# Nanobody variants against a methyltransferase small domain-containing protein

The nanobody covered a largely helical surface of its target, a methyltransferase small domain-containing protein. Acidic side chains lay there alongside a tyrosine and several prolines, with neighboring loops completing the site.

Target sequence: MSSTNRGTVRNADDYYVTPQTMIDTFLSHFLVEFSLPKDSVILDPSAGGCDKHEASYPAVLAQYGFNRVDSWDIREDSRAECKGIDFTNPNTIHPFSYDAVITNPPFKLADEFTYQALEMVREGGFVVMLQRLNWLGSQKRHAMWQELPLVAVFVHSKRPGFNPEKPNLTDSTEYAHFVFCKGAEPDARLFVI

Starting nanobody: EVQLVESGGGLVQPGGSLRLSCAASGFTFSSYDMSWVRQAPGKGLEWIGRIYLSGFLLYNPSLKSLVTISRDNSKNTLYLQMNSLRAEDTATYYCARTEHTFVPSGNAEMIWGQGTTVTVSS

Predicted complex (target, then binder):
Amino acid sequence: MSSTNRGTVRNADDYYVTPQTMIDTFLSHFLVEFSLPKDSVILDPSAGGCDKHEASYPAVLAQYGFNRVDSWDIREDSRAECKGIDFTNPNTIHPFSYDAVITNPPFKLADEFTYQALEMVREGGFVVMLQRLNWLGSQKRHAMWQELPLVAVFVHSKRPGFNPEKPNLTDSTEYAHFVFCKGAEPDARLFVI
Amino acid sequence: EVQLVESGGGLVQPGGSLRLSCAASGFTFSSYDMSWVRQAPGKGLEWIGRIYLSGFLLYNPSLKSLVTISRDNSKNTLYLQMNSLRAEDTATYYCARTEHTFVPSGNAEMIWGQGTTVTVSS
């Protein structure tokens, strides 16, 4: 079944599952450093999941007692509550609706997701993106890093395996949870976790 | 006085191209994100795209192959290049000033121009 006439969204990332242990490690450190009350309204706009696998961030957030988590995904076969949503489309944004957006975006769309997520959160709200550490190291993005309100980078010492069908096949590079805070100065702290 | 004045609209045949301009005055143009939005007759507003201070371009995915947004800070001007125009692209086109994403956004108002009308008809 084709997703749209404007192009296909099907690619290798359709089976991309963020390890729950990685999310747990991040949240255990993030919640020490930053205040996110348990009644916070949180969005995962690329929640993922499938017949065999839970949507990773919503599942772990629920274990931490966050019970107000909305889940979206563009994939109709995801575990998201709301499916068929292209988060990069500016017509789908509800500004100031969330206390946080926390997700592992499709890796080619991390910039788009970050800009859109910063529209979605309230003043002082958090945007958290799981991305390769080398996201920082691009000349293309130099101006972006001067302006976006990055407040923390939580670098994972352990490289993830994103393909649950091949659990021993880890990614070739390091990943981090990048934390932005709407309205903050772009003055990031670095954590190794 | 903040002013945004769109120009370059008019009648164009299907398959044609058109470049719209938005002249900005009354504010420091280079300090704001800018957007293009359109409204077809009898329809709601449809965002075309946004250009951020960083130079990042965010497009409506359904229009991305048809449009290009650019800005020239030295001329205080925002541009919309449209190609391969179709009858459904008939609309009034507006530019808008939007607050920068990391600036406190609670009091920021979108400021709109008066619009320029594009009619795509044979």

All structures and outcomes here were computed, and none was measured. Numbering is sequential along each chain, with no antibody scheme applied. Every replacement was made in the binder, on the best design so far, called the parent.

## Design 1: Tyr52→Asn/Phe56→Trp

For the binder carrying Tyr52→Asn/Phe56→Trp, predicted association was strongly disfavored relative to the parent. In the parent's CDR2, Tyr52 rested on target Tyr115, and Phe56 lay against target Asp111, Glu112 and Tyr115. The variant had no reliable pose. Losing one ring or enlarging the other could have spoiled that fit.

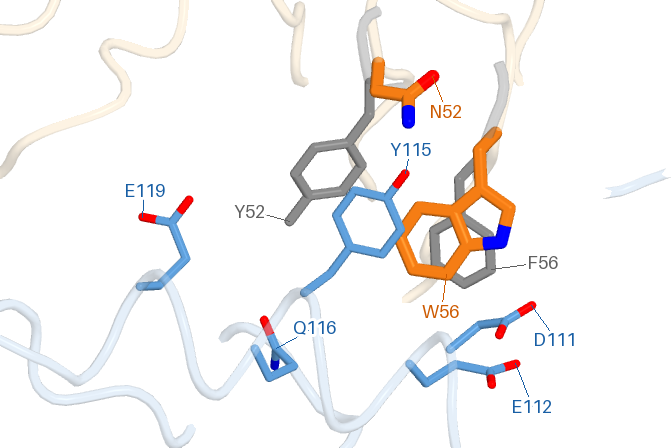
Tyr52→Asn/Phe56→Trp on the parent's pose near target Asp111, Glu112 and Tyr115, with old side chains gray, new ones orange and target residues blue. In every panel, a dashed line is a polar contact in that particular model; the text goes by what most predictions agree on, which may be fewer bonds.

## Design 2: Leu58→Ile

With Leu58→Ile, the modelled complex seemed far more loosely bound. Leu58 in CDR2 had packed against target Glu112 and Gln116, and the variant could not be placed with confidence. Isoleucine branches closer to the backbone, which may have fitted poorly in this parent.

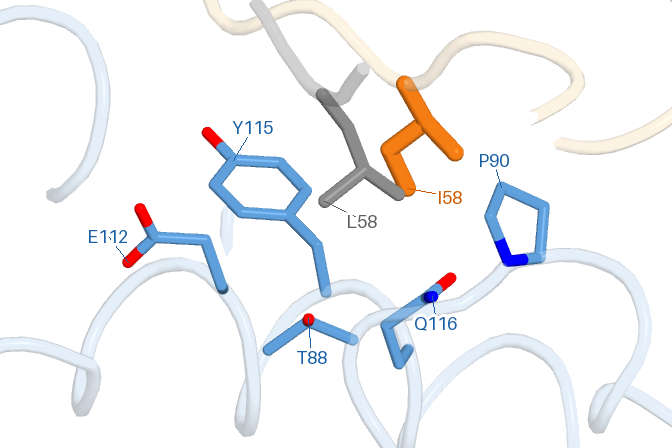
Leu58→Ile near target Pro90, Glu112 and Gln116.

## Design 3: Ser54→Leu

With Ser54→Leu in place, predicted binding was much weaker than the parent's. Ser54 in CDR2 had hydrogen-bonded to target Tyr115, touched Ala143 and bonded through its backbone to Glu147. No dependable pose remained, plausibly because leucine lacks the hydroxyl and needs more room.

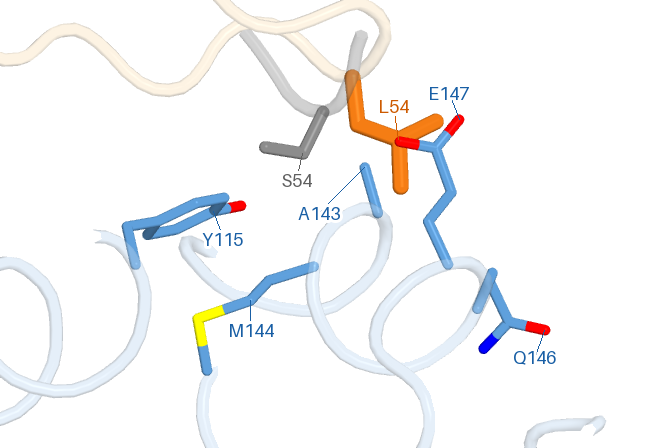
Ser54→Leu on the parent's pose, beside target Tyr115, Ala143 and Glu147.

## Design 4: Pro104→Arg

Pro104→Arg was expected to raise affinity greatly, and it was carried forward. Pro104 in CDR3 had rested on target Glu123, whereas arginine found no steady partner. Elsewhere, binder Trp47 gained packing against target Asn91 and binder Asn60 against target Pro90, while binder Phe102 traded target Glu147 for Glu119. Removing proline's backbone constraint may have let the binder settle better, and a positive charge may have suited the acidic surface.

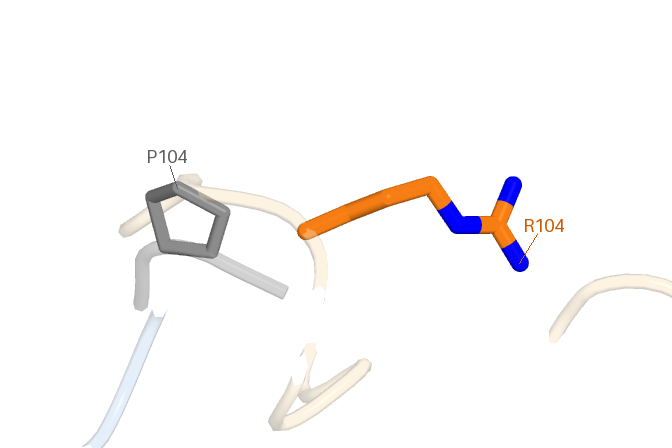
Pro104→Arg, with the old binder laid onto the new pose and no target residue close enough to draw.

## Design 5: Phe56→Ile/Asn107→Asp

Computed association was heavily disfavored for the Phe56→Ile/Asn107→Asp binder. Ile56 still reached target Asp111 and Tyr115 but missed Glu112. Binder Ser54 lost a hydrogen bond to target Glu147 while gaining contact with Met144, and binder Asn60 left target Pro90. Position 107 in CDR3 had no steady contact before or after. The smaller side chain, the added negative charge or both could have been responsible.

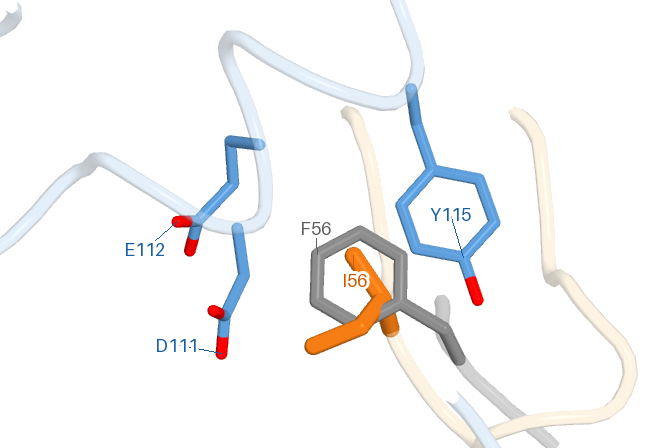
Phe56→Ile beside target Asp111, Glu112 and Tyr115.

## Design 6: Ser54→Ala/Val103→Arg

With Ser54→Ala/Val103→Arg, the predicted complex looked much looser. In this parent, Ser54 hydrogen-bonded to target Tyr115 and Glu147, and Val103 in CDR3 touched target Pro149, Glu185 and Pro186. Alanine removed a hydroxyl and arginine added bulk and charge. No trustworthy pose emerged, and this design alone could not separate the two effects.

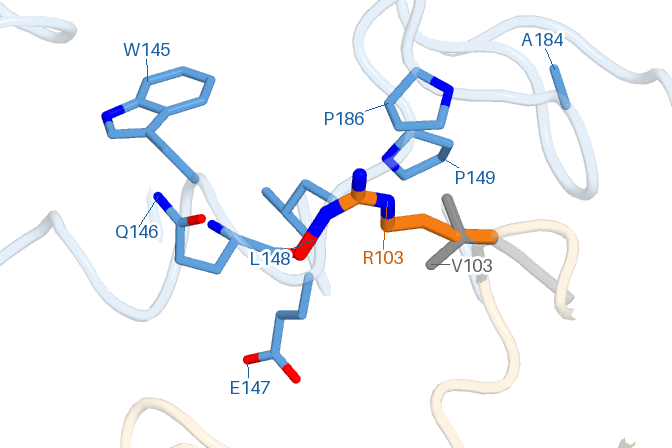
Val103→Arg near target Glu147, Pro149 and Pro186.

## Design 7: Leu58→Ile/Ser105→Gly

With Leu58→Ile/Ser105→Gly in place, predicted binding was stronger, and both replacements were kept. Ile58 retained leucine's contacts with target Glu112 and Gln116 and added Pro90 and Tyr115. In CDR3, Gly105 gave up serine's hydrogen bond to target Glu123 and only grazed Glu123 and Gly183. Since isoleucine fared badly in design 2, its effect apparently depended on context, perhaps on a CDR3 loosened by Arg104 or Gly105.

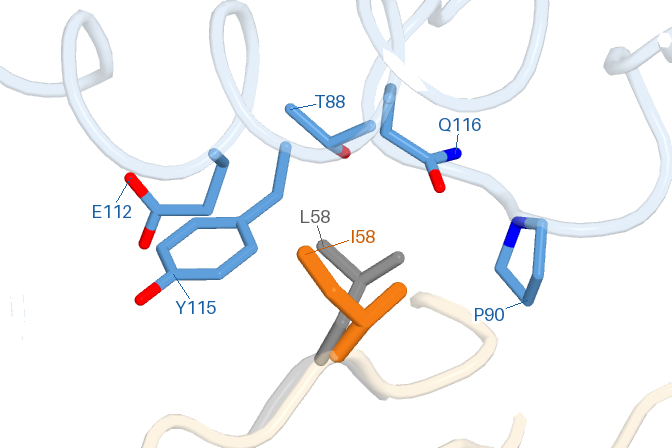
Leu58→Ile among target Pro90, Glu112, Tyr115 and Gln116.

## Design 8: Ser54→Leu

Ser54→Leu on the new parent was expected to lower affinity sharply. Serine had hydrogen-bonded to target Tyr115 and Glu147 and nestled against Ala143. Leucine again yielded no credible pose, suggesting that the intervening replacements had not eased the need for a small polar residue.

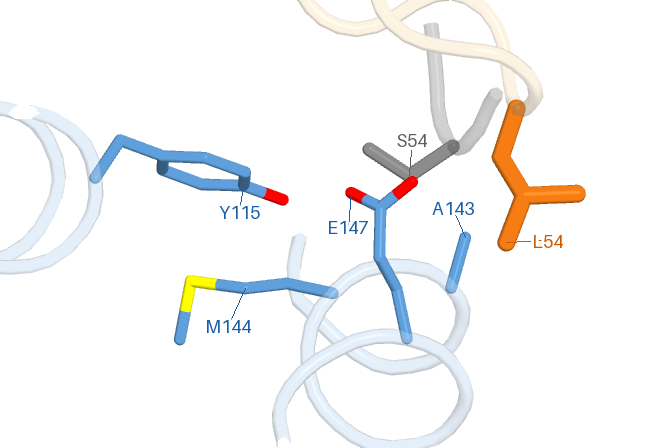
Ser54→Leu on the parent's pose, near target Tyr115, Met144 and Glu147.

## Design 9: Phe56→Trp

For the binder carrying Phe56→Trp, modelled association was far less favorable. Phenylalanine had spanned target Asp111, Glu112 and Tyr115, while the variant's placement was uncertain. Here tryptophan was the only replacement, and its larger double ring probably did not fit against that helix.

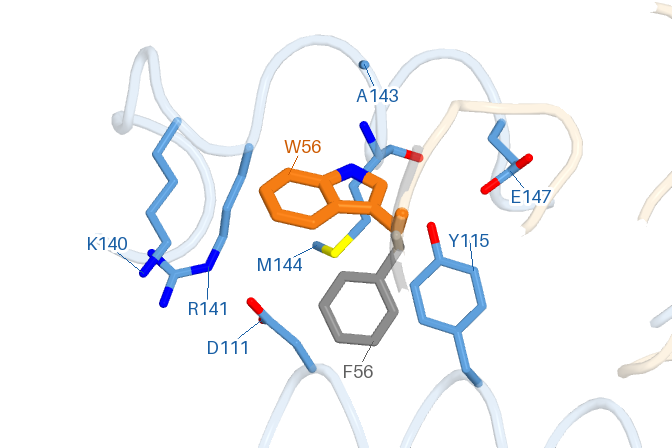
Phe56→Trp on the parent's pose, near target Asp111, Tyr115 and Met144.

## Design 10: Leu53→Tyr

With Leu53→Tyr, the computed complex appeared far less tightly bound. Leu53 in CDR2 had made a backbone hydrogen bond to target Glu147, and the variant had no convincing pose. Tyrosine could in principle make the same bond, so that contact did not explain the loss.

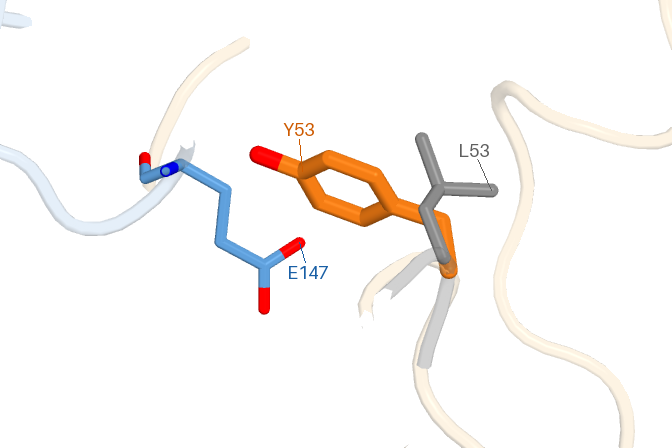
Leu53→Tyr beside target Glu147.

## Design 11: Phe29→Ile/Ser54→Arg

With Phe29→Ile/Ser54→Arg in place, binding was predicted to be much weaker. Phe29 in CDR1 had no steady target contact, whereas Ser54 held target Tyr115 and Glu147. The variant could not be positioned reliably. Arginine might seem suited to a nearby glutamate, but it was probably too long for this spot.

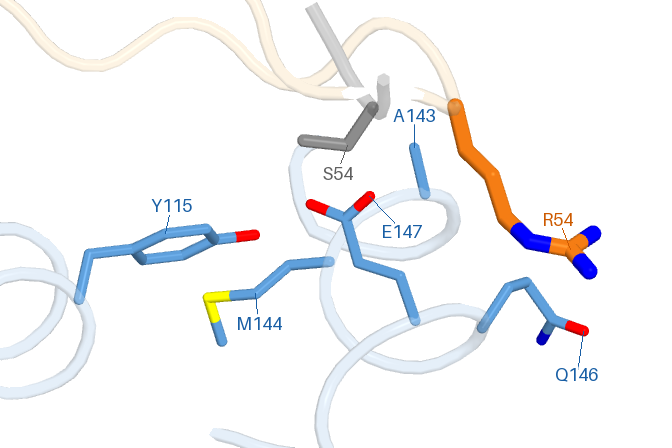
Ser54→Arg near target Tyr115, Ala143 and Glu147.

## Design 12: Phe29→Ile/Met110→Ile

Phe29→Ile/Met110→Ile was expected to raise affinity, and this design became the parent. Neither position 29 nor position 110 in CDR3 touched the target steadily before or after, so contacts did not explain the gain, and neither replacement could be credited alone. The result did point to Arg54 as the likelier problem in design 11.

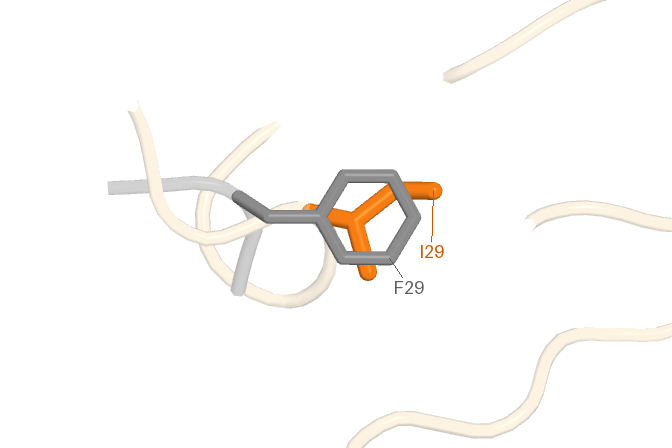
Phe29→Ile, with no target residue close enough to draw.

## Design 13: Tyr59→Met/Asn107→Gly

For the Tyr59→Met/Asn107→Gly binder, predicted association was on par with the parent, which was retained. Before and after, position 59 in CDR2 only brushed target Thr88 and Pro90, and position 107 skimmed target Phe96. Binder Thr101 and Gly105 gained hydrogen bonds to target Glu119 and Glu123, respectively. Binder Phe102 lost packing with target Glu119, as did binder Ala108 with target Phe96, perhaps cancelling those gains.

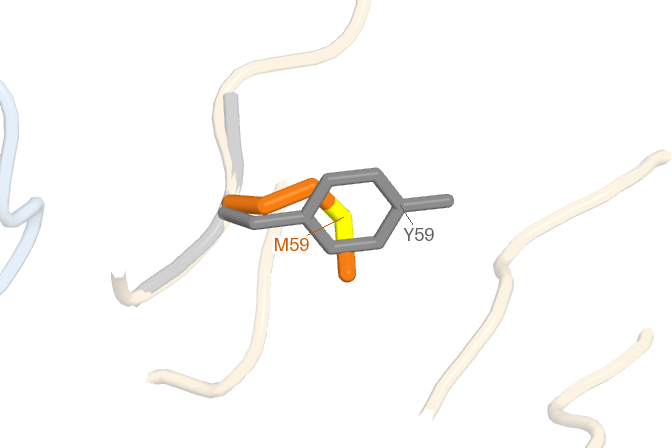
Tyr59→Met, with no target residue within drawing distance.

## Design 14: Ile58→Val/Gly105→Asp

With Ile58→Val/Gly105→Asp, the modelled complex seemed much more loosely held. The shorter Val58 kept target Pro90 and Gln116 but lost Glu112 and Tyr115. Asp105 made a backbone hydrogen bond to target Glu123, and binder Ala108 left target Phe96. Reduced packing, repulsion between neighboring acids or both may have outweighed the new bond.

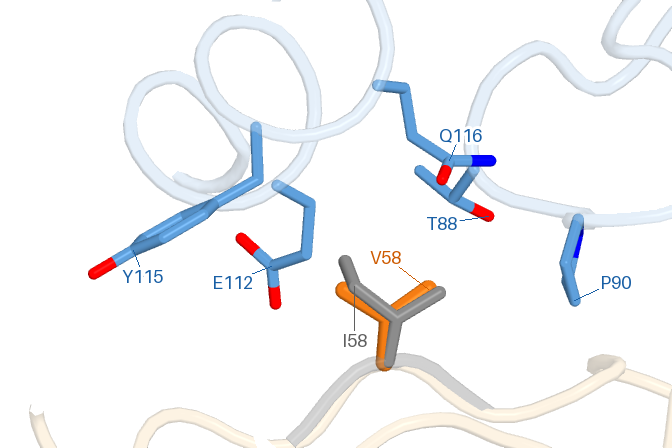
Ile58→Val near target Pro90, Glu112, Tyr115 and Gln116.

## Design 15: Leu53→Asn/Ile58→Trp

With Leu53→Asn/Ile58→Trp in place, computed binding fell far below the parent's. Leu53 had only grazed target Glu147, while Ile58 sat among target Pro90, Glu112, Tyr115 and Gln116. No reliable pose was found. Tryptophan probably overfilled that space, though Asn53 could also have disturbed CDR2.

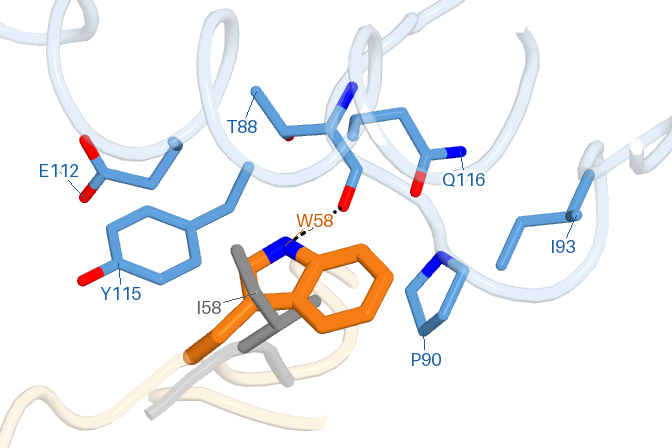
Ile58→Trp near target Pro90, Ile93, Glu112 and Tyr115.

## Design 16: Val103→Arg

Val103→Arg was expected to leave affinity about the same, and it was not carried forward. Arginine preserved valine's packing against target Glu147, Pro149 and Pro186, adding a salt bridge to Glu185 and a hydrogen bond to the Gln146 backbone. Binder Tyr52 also gained packing with target Glu119. The cost of desolvating and ordering arginine may have offset these additions. Its tolerance here implicated Ala54 in design 6, although the parents differed.

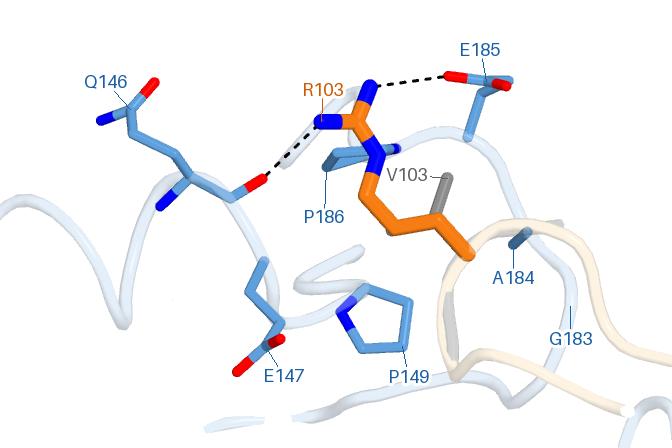
Val103→Arg near target Gln146, Pro149, Glu185 and Pro186.

## Design 17: Tyr52→Ala/Ile58→Val

For the binder carrying Tyr52→Ala/Ile58→Val, predicted association was strongly disfavored. Tyr52 had rested on target Tyr115 and hydrogen-bonded to Glu119, with Ile58 also against Tyr115. The variant adopted a different pose, with Ala52 brushing target Asp39 and Arg68 and Val58 against target Arg122. Trimming both side chains probably removed too much of the original anchor.

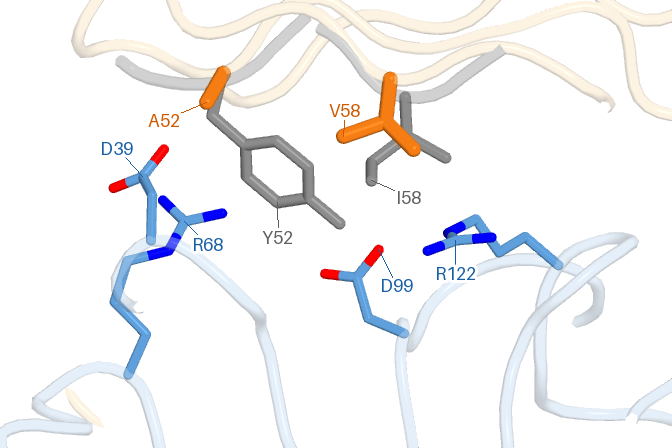
Tyr52→Ala/Ile58→Val near target Asp39, Arg68 and Arg122, with the old binder laid onto the new pose.

## The best design and what the predictions favored

Design 12 ranked best overall, with a confidently modelled interface and much stronger predicted binding than the start. It carried Phe29→Ile/Leu58→Ile/Pro104→Arg/Ser105→Gly/Met110→Ile.

Final nanobody: EVQLVESGGGLVQPGGSLRLSCAASGFTISSYDMSWVRQAPGKGLEWIGRIYLSGFLIYNPSLKSLVTISRDNSKNTLYLQMNSLRAEDTATYYCARTEHTFVRGGNAEIIWGQGTTVTVSS

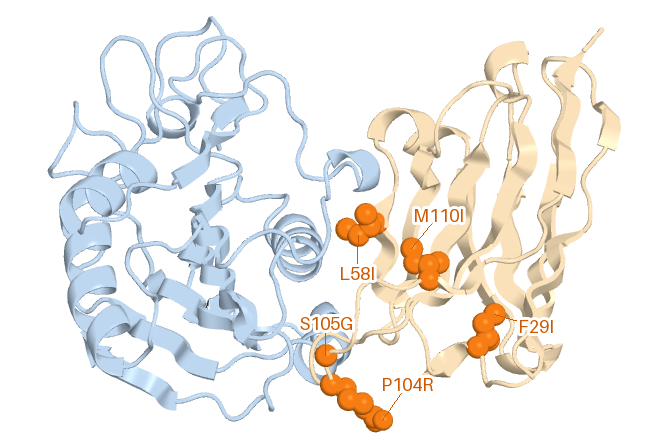
The final complex, with the target pale blue, the binder pale orange and side chains that differ from the start as orange spheres.

The predictions favored a closely fitted CDR2 around target Tyr115: tyrosine at binder position 52, a small hydrogen-bonding serine at 54, phenylalanine at 56 and a medium-sized aliphatic residue at 58, where isoleucine suited the later background. Binder framework residues Trp47, Asn60 and Pro61 covered target Asn89 to Asn91. Binder Phe102 packed among target Tyr115, Leu118, Leu148 and Pro149 and made a backbone hydrogen bond to Gly183. None of those four binder residues was varied.

CDR3 allowed more freedom, accepting valine or arginine at 103 and strongly favoring arginine over proline at 104. The predictions argued against bulk at 54, tryptophan at 56 and tyrosine at 53. On the weaker evidence of paired replacements, they also disfavored shrinking 52, 54 or 56, resizing 58, and adding acidic residues at 105 or 107 near this already acidic surface.